The starting design was a 65-residue minibinder set against a DUF3168 domain-containing protein from an Alphaproteobacteria bacterium.

Target: MITLGLRAGYGPAGRTYDLEEAVRTAHRWMTERAARGEPLLSGMFTPGEVVFADPEDRAASHRERVAIFTSEVLPQYAGDLDGRTVRELLDELAGEMGRALEQEEIHIAYGDRIWTLTAKLQLDR

Starting design: DYYVPSDYDLLDLEDLEKSEDPKARILARAARELEENGSLSPEEVRRFQMQLIVQGFYEKRKRRQ

Computed backbone of the complex, before any changes:
């Protein structure tokens, strides 16, 4: 599962993207890999919303829209992809969508593993 | 190459546990559970990931100010 925000960056003027922007990015990525005969993922996009209280101000709460990509690899249909290959595909797809939607952080879960992709520029802060 | 992954396979668990970064501490808790139980249930994965997502978006919100 890949989760990323639909609002770009940390600034107050950050662009808001539509879920469709993530879908078109993933569709292009899949189309290009299929044309090269390379392994690809299939999945479902759902809109989501992260809602959270401000731990420093209990009267405040916040929300941000997200795109959620869910890929379910059933053993009987996906015997050709191992877990390492699936992780590499998830990281590549997440990176493509993160660059396209200008996201600094992308959240991924697969099997019993969870991780975050962080843009290198964030490591300087 | 644009992104750097953060997960407990790439980081020292003791360093994660001692980190001031709340996301590192969440990863450390997940790694400790994985080490103790040999696996994470689907529900545990969802819980830890939800904690990471919420913390990440909270930090994003704070940086906008």
């Amino acid at each position: 599962m890949i989760t990323l925000g639909l609002r770009a960056g940390y600034g107050p003027a950050g662009r808001t993207y539509d879920l469709e922007e993530a879908v078109r990015t993933a569709h292009r990525w899949m189309t290009e890999r299929a044309a090269r005969g390379e392994p690809l993922l299939s999945g479902m996009f759902t809109p989501g919303e992260v809602v959270f209280a401000d731990p420093e101000d209990r009267a405040a709460s916040h929300r941000e829209r997200v795109a959620i990509f869910t890929s379910e690899v059933l053993p009987q249909y996906a015997g050709d992809l191992d877990g390492r290959t699936v992780r590499e595909l998830l990281d590549e797809l997440a990176g493509e969508m993160g660059r396209a939607l200008e996201q600094e952080e992308i959240h991924i879960a697969y099997g019993d593993r969870i991780w975050t992709l962080t843009a290198k520029l964030q490591l300087d802060r | 190459d644009y992104y750097v992954p953060s997960d407990y396979d790439l980081l020292d668990l003791e360093d994660l546990e001692k980190s001031e970064d709340p996301k590192a501490r969440i990863l450390a808790r997940a790694a400790r559970e994985l080490e103790e139980n040999g696996s994470l249930s689907p529900e545990e994965v969802r819980r830890f990931q939800m904690q990471l997502i919420v913390q990440g978006f909270y930090e994003k919100r704070k940086r906008r100010q």

The binder's N-terminal strand paired with the target strand around Thr116 and Thr118, while its third helix laid Ile53, Phe57 and Tyr58 across the target's sheet. All structures and binding effects here are computed predictions, not experimental findings. Each candidate carried replacements in the binder and was compared with the reference, the best design up to then.

## Candidate 1

Tyr8→Asn and Asp9→Glu changed two contacts with target Arg113. Arg64→Ala removed a salt bridge to target Glu64 and a positive charge beside target Arg7. The modelled interface improved, making this the reference. Ala64 still touched target Tyr10, positions 8 and 9 lost steady contact, and binder Tyr2 displaced Tyr3 beside target Gly95. Relieved repulsion may have helped, though no replacement was tested alone.

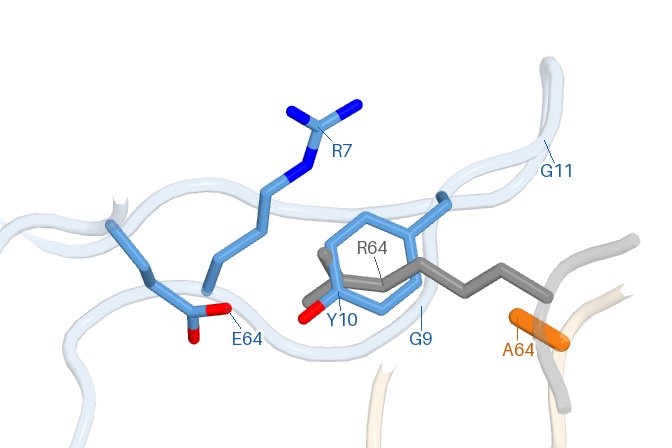
Arg64→Ala near target Arg7, Tyr10 and Glu64, with the old side chain gray, the new one orange and target residues blue. Dashes in these pictures mark polar contacts in a single prediction; a bond that most other predictions lack is treated as absent in the text.

## Candidate 2

Lys23→Tyr removed a salt bridge to target Glu105, and Val54→Phe enlarged a residue grazing target Val50 and Phe52. The modelled interface deteriorated sharply. Phe54 packed against both, but Tyr23 found no steady partner, so the extra packing perhaps could not repay the lost charge pair.

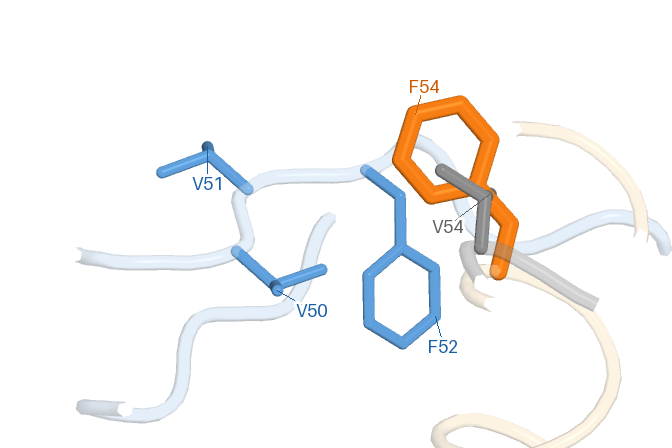
Val54→Phe beside target Val50 and Phe52.

## Candidate 3

Asp7→Gln and Arg63→Asn neutralized residues paired with target Arg87 and Arg113, and with target Glu104, respectively. Gly56→Lys added bulk near target Glu105 and His107. Predicted affinity fell steeply. Lys56 packed against those neighbours, possibly crowding the helix, while Gln7 and Asn63 made no lasting contact.

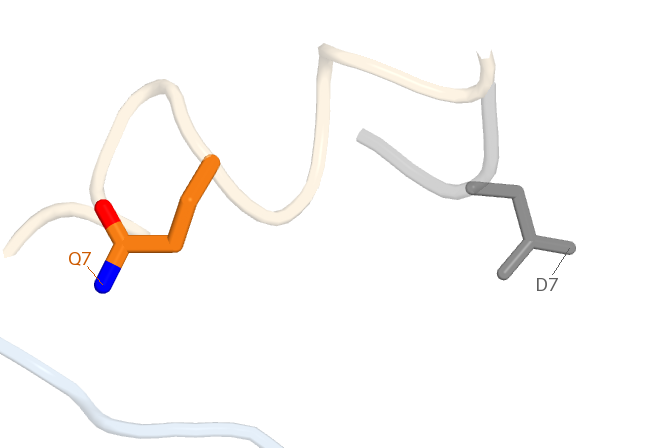
Asp7→Gln, with the old binder overlaid on the new pose and no target residue close enough to draw.

## Candidate 4

Leu34→Phe altered a light contact with target Asp112 and Arg113, and Leu40→Ile a residue whose backbone hydrogen-bonded to that aspartate. The pair was expected to reduce affinity. Phe34 only brushed the aspartate, and Ile40 kept its packing but lost the bond, suggesting a shifted loop.

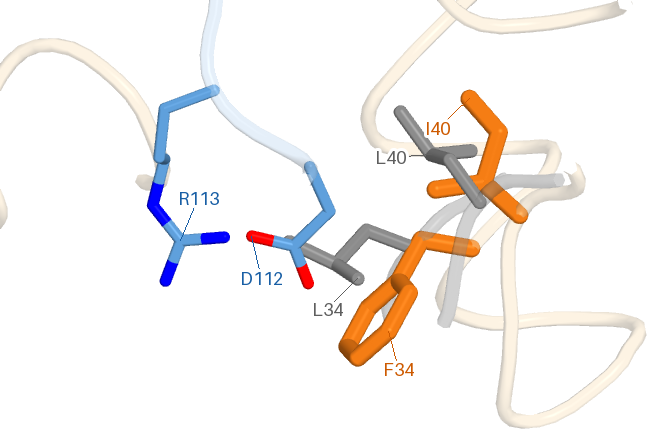
Leu34→Phe and Leu40→Ile near target Asp112 and Arg113.

## Candidate 5

Phe57→Met replaced a ring lying on target Gly5, Val50, Phe52, Glu64 and Val66, while Arg61→Gln changed a hydrogen-bond partner of target His62. The modelled interface deteriorated. Gln61 lacked that bond, and Met57 missed target Gly5 and Val66, probably because a slim chain covers less than a ring.

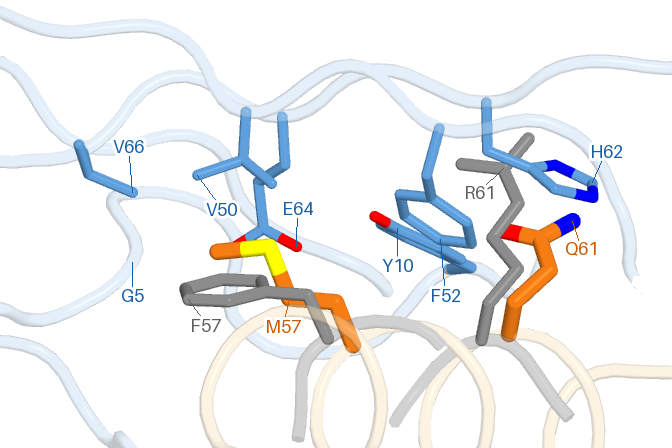
Phe57→Met and Arg61→Gln among target Val50, Phe52, His62 and Val66.

## Candidate 6

Glu59→Val removed a like charge near target Glu105, and Arg61→Met changed the residue against target Tyr10 and His62. A large drop in predicted affinity followed. Val59 had no steady contact. Met61 packed on target Phe52 and His62 without the hydrogen bond, a loss that may have outweighed any relief from repulsion.

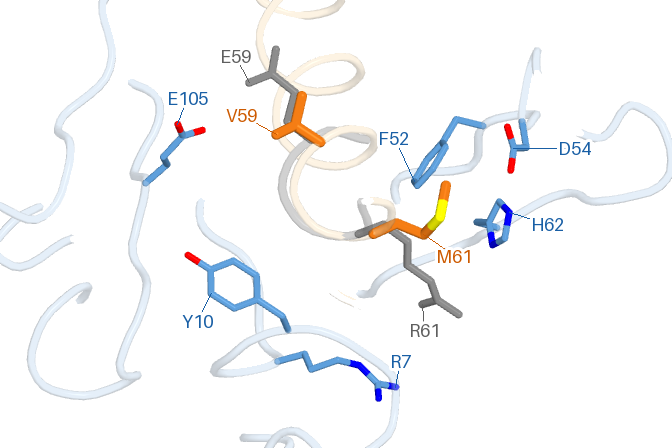
Arg61→Met and Glu59→Val near target Phe52, His62 and Glu105.

## Candidate 7

Leu16→Val changed a residue with no steady target contact, and Ala64→Arg restored the original side chain beside target Tyr10. The modelled interface deteriorated greatly. Arg64 regained its salt bridge to target Glu64 but again approached target Arg7. Repulsion would fit the first candidate too, although Val16 might have disturbed the binder's fold.

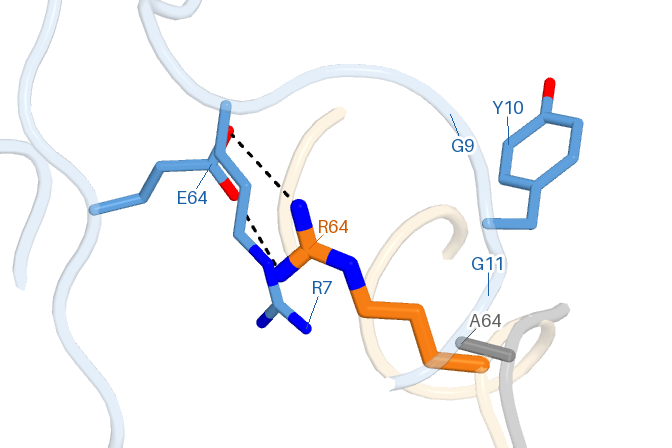
Ala64→Arg near target Arg7, Tyr10 and Glu64.

## Candidate 8

Tyr2→Leu replaced a ring nestled among target Gly95, Gly98, Ile106 and Leu117, with hydrogen bonds to the target backbone. Leu40→Glu put an acid beside target Asp112. Predicted affinity was far lower, and the binder could not be placed reliably. Losing the tyrosine and adding repulsion were both plausible, uncertain causes.

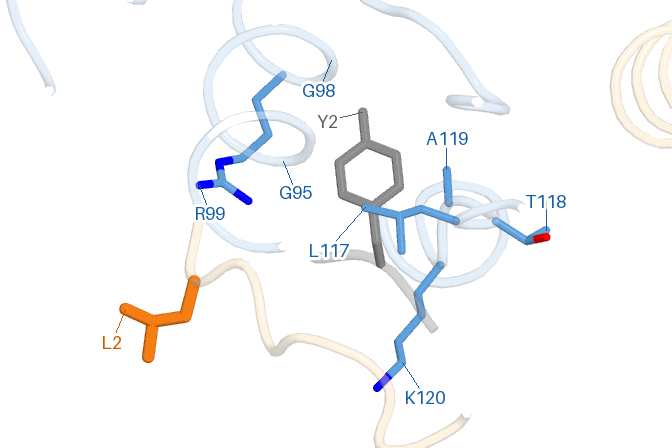
Tyr2→Leu near target Gly95, Gly98 and Leu117, with the variant overlaid on the earlier pose.

## Candidate 9

Asp7→Met removed the salt bridges to target Arg87 and Arg113. Lys60→Asn shortened a residue bonded to target Glu64, Gln103 and the Arg7 backbone. These were expected to reduce affinity substantially. Met7 had no steady partner and Asn60 only skimmed the surface, probably lacking the reach and charge for lysine's network.

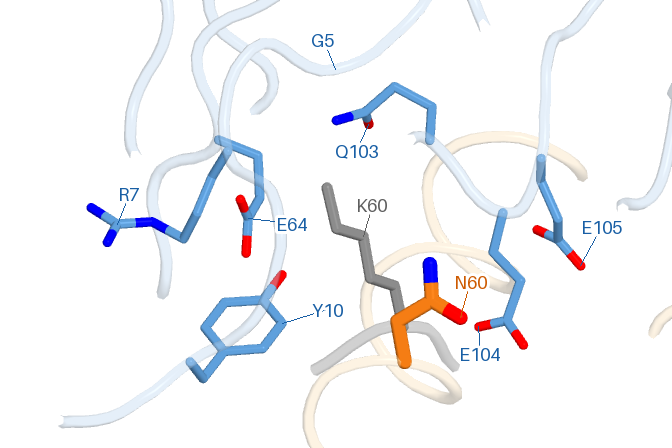
Lys60→Asn near target Arg7, Glu64 and Gln103.

## Candidate 10

Tyr3→Phe changed a strand residue touching target Thr118 and Lys120. Leu10→Thr shrank a contact with target Trp115, and Gln49→Ser one with target Ala109 and Ile114. Here the modelled interface deteriorated. Phe3 kept its backbone pairing, but Thr10 lost contact and Ser49 barely reached, suggesting a cost from thinner packing.

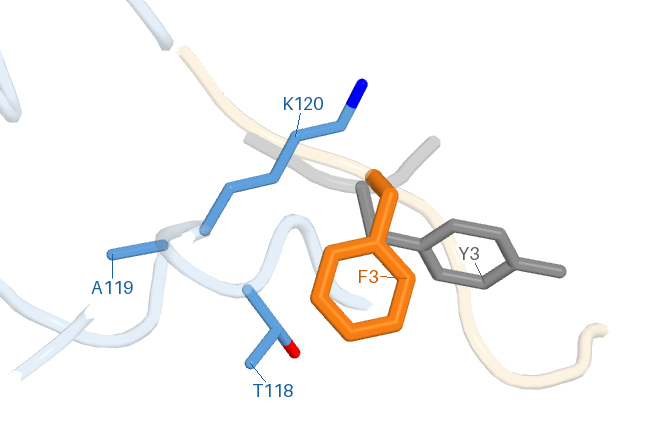
Tyr3→Phe beside target Thr118, Ala119 and Lys120.

## Candidate 11

Pro5→Met changed a contact with target Trp115, Asp7→Gly removed the bridges to target Arg87 and Arg113, and Leu40→His altered the loop on target Asp112. Predicted affinity dropped heavily. Met5 gained a backbone bond to target Thr116, Gly7 made only faint contact, and His40 lost its backbone bond. Lost tryptophan packing and a shifted loop may have contributed.

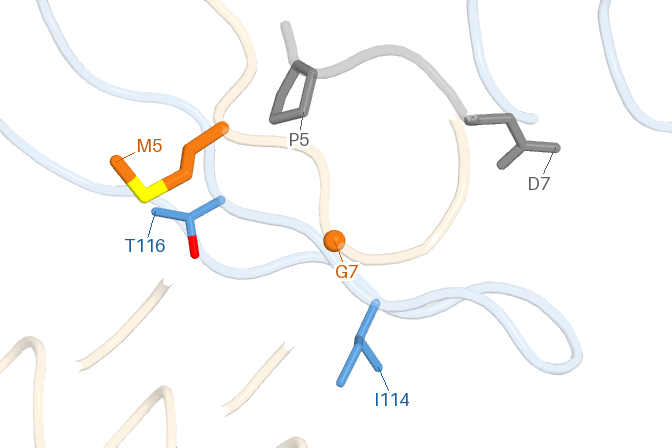
Pro5→Met and Asp7→Gly near target Ile114 and Thr116, with the old binder overlaid on the new pose.

## Candidate 12

Tyr2→Pro removed the ring beside target Gly95 and Gly98, and Val4→Asp put a charge where valine touched target Asp91 and Leu117. The combination was expected to reduce affinity. Pro2 bonded to the target Lys120 backbone and Asp4 hardly touched the target, while binder Tyr3 lost its pairing with target Thr118. The strand had probably loosened.

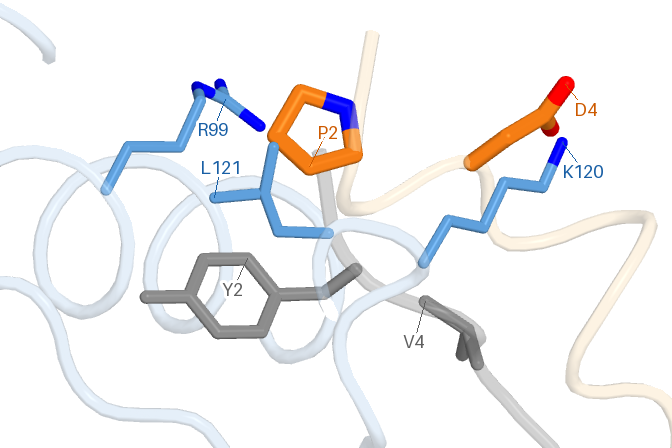
Tyr2→Pro and Val4→Asp near target Arg99 and Lys120, with the old binder overlaid on the new pose.

## Candidate 13

Val4→Tyr enlarged the contact with target Asp91 and Leu117, Leu40→Tyr that with target Asp112, and Arg61→Ser shortened the partner of target His62. The modelled interface deteriorated markedly. Tyr4 reached target Trp115, but positions 40 and 61 both lost hydrogen bonds, which the new packing apparently could not offset.

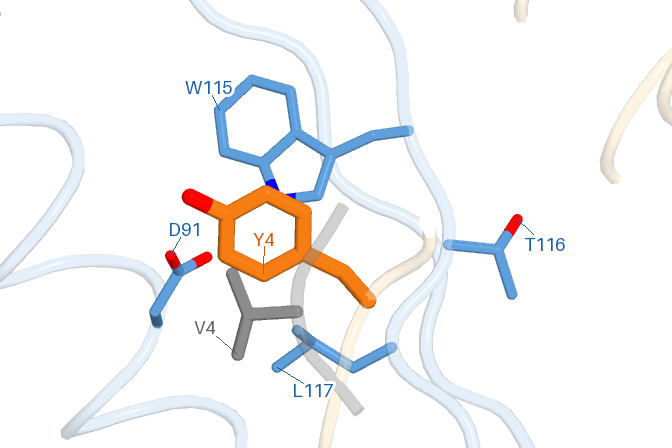
Val4→Tyr beside target Asp91, Trp115 and Leu117.

## Candidate 14

Gln49→Val altered a contact with target Ala109 and Ile114, and Tyr58→Ala removed a ring lying on target Phe52, Asp54 and Pro55. Much weaker binding was predicted. Val49 touched target Met1 and Ile114, Ala58 kept only the proline, and binder Lys60 lost its bonds to target Glu64 and Gln103. The helix probably sat less snugly.

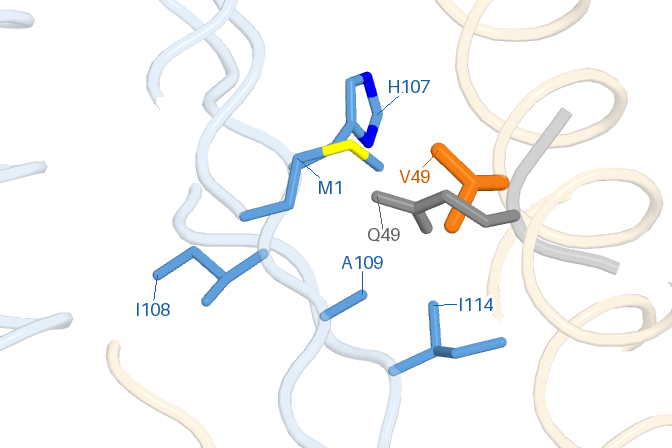
Gln49→Val near target Met1, Ala109 and Ile114.

## Candidate 15

Asp7→Gly removed the salt bridges to target Arg87 and Arg113, while Leu11→Asp changed a residue grazing the latter. The pair was expected to enhance affinity and became the reference. Gly7 brushed target Ile114 and Trp115, and Asp11 had no steady contact. Binder Tyr3 returned beside target Gly95, Glu9 took over both bridges, and Asn8 bonded to the target backbone. Glycine's flexibility may have allowed this shift, though it had not rescued candidate 11.

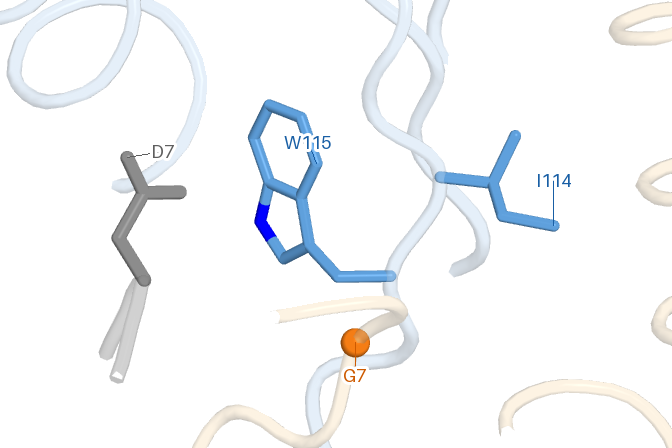
Asp7→Gly near target Ile114 and Trp115, with the old binder overlaid on the new pose.

## Candidate 16

Asn8→Leu changed a residue hydrogen-bonded to the backbone of target Asp112 and Ile114, and Glu9→Trp replaced the partner of target Arg87 and Arg113. The modelled interface deteriorated. Leu8 kept its backbone pairing and Trp9 settled against target Asp112 and Arg113, but both salt bridges vanished and binder Leu40 lost contact. This patch seemed to prefer polar partners.

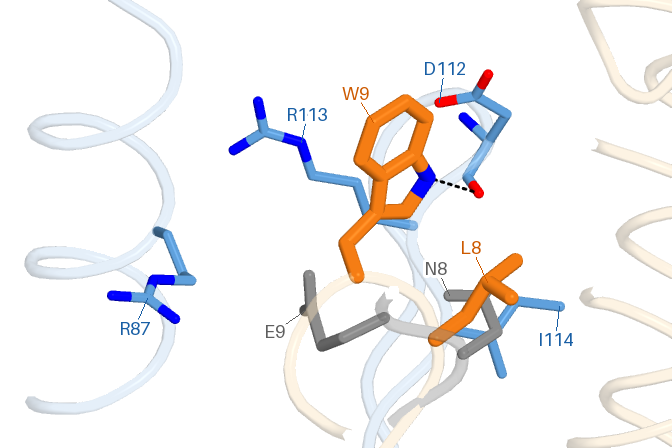
Asn8→Leu and Glu9→Trp near target Arg87, Asp112, Arg113 and Ile114.

## What the predictions favor

Candidate 15 was the best overall, carrying Asp7→Gly, Tyr8→Asn, Asp9→Glu, Leu11→Asp and Arg64→Ala. Its modelled interface was confidently placed and greatly improved over the start.

Final design: DYYVPSGNELDDLEDLEKSEDPKARILARAARELEENGSLSPEEVRRFQMQLIVQGFYEKRKRAQ

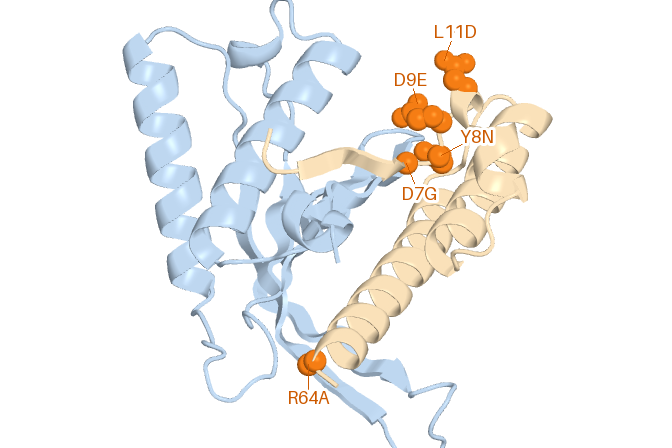
The final complex, with the target pale blue, the binder pale orange and side chains that differ from the start as orange spheres.

Because replacements came in groups, preferences at single positions remained inferences. The predictions favored a binder strand paired with target Thr116, Thr118 and Lys120, with a tyrosine (finally Tyr3) tucked beside target Gly95 and Gly98. After the strand, they favored flexible Gly7, polar Asn8 and an acid facing target Arg87 and Arg113, with binder Leu40 holding its loop against target Asp112.

On the third helix, the models preferred hydrophobic Ile53 and aromatic Phe57 and Tyr58 over the target's sheet. Long basic side chains suited the surrounding polar sites: binder Lys60 for target Glu64, Arg61 for target His62 and, from the second helix, Lys23 for target Glu105. The changes to avoid were shrinking the aromatic anchors, trading polar bonds for hydrophobic bulk, and placing a positive charge at binder position 64, beside target Arg7.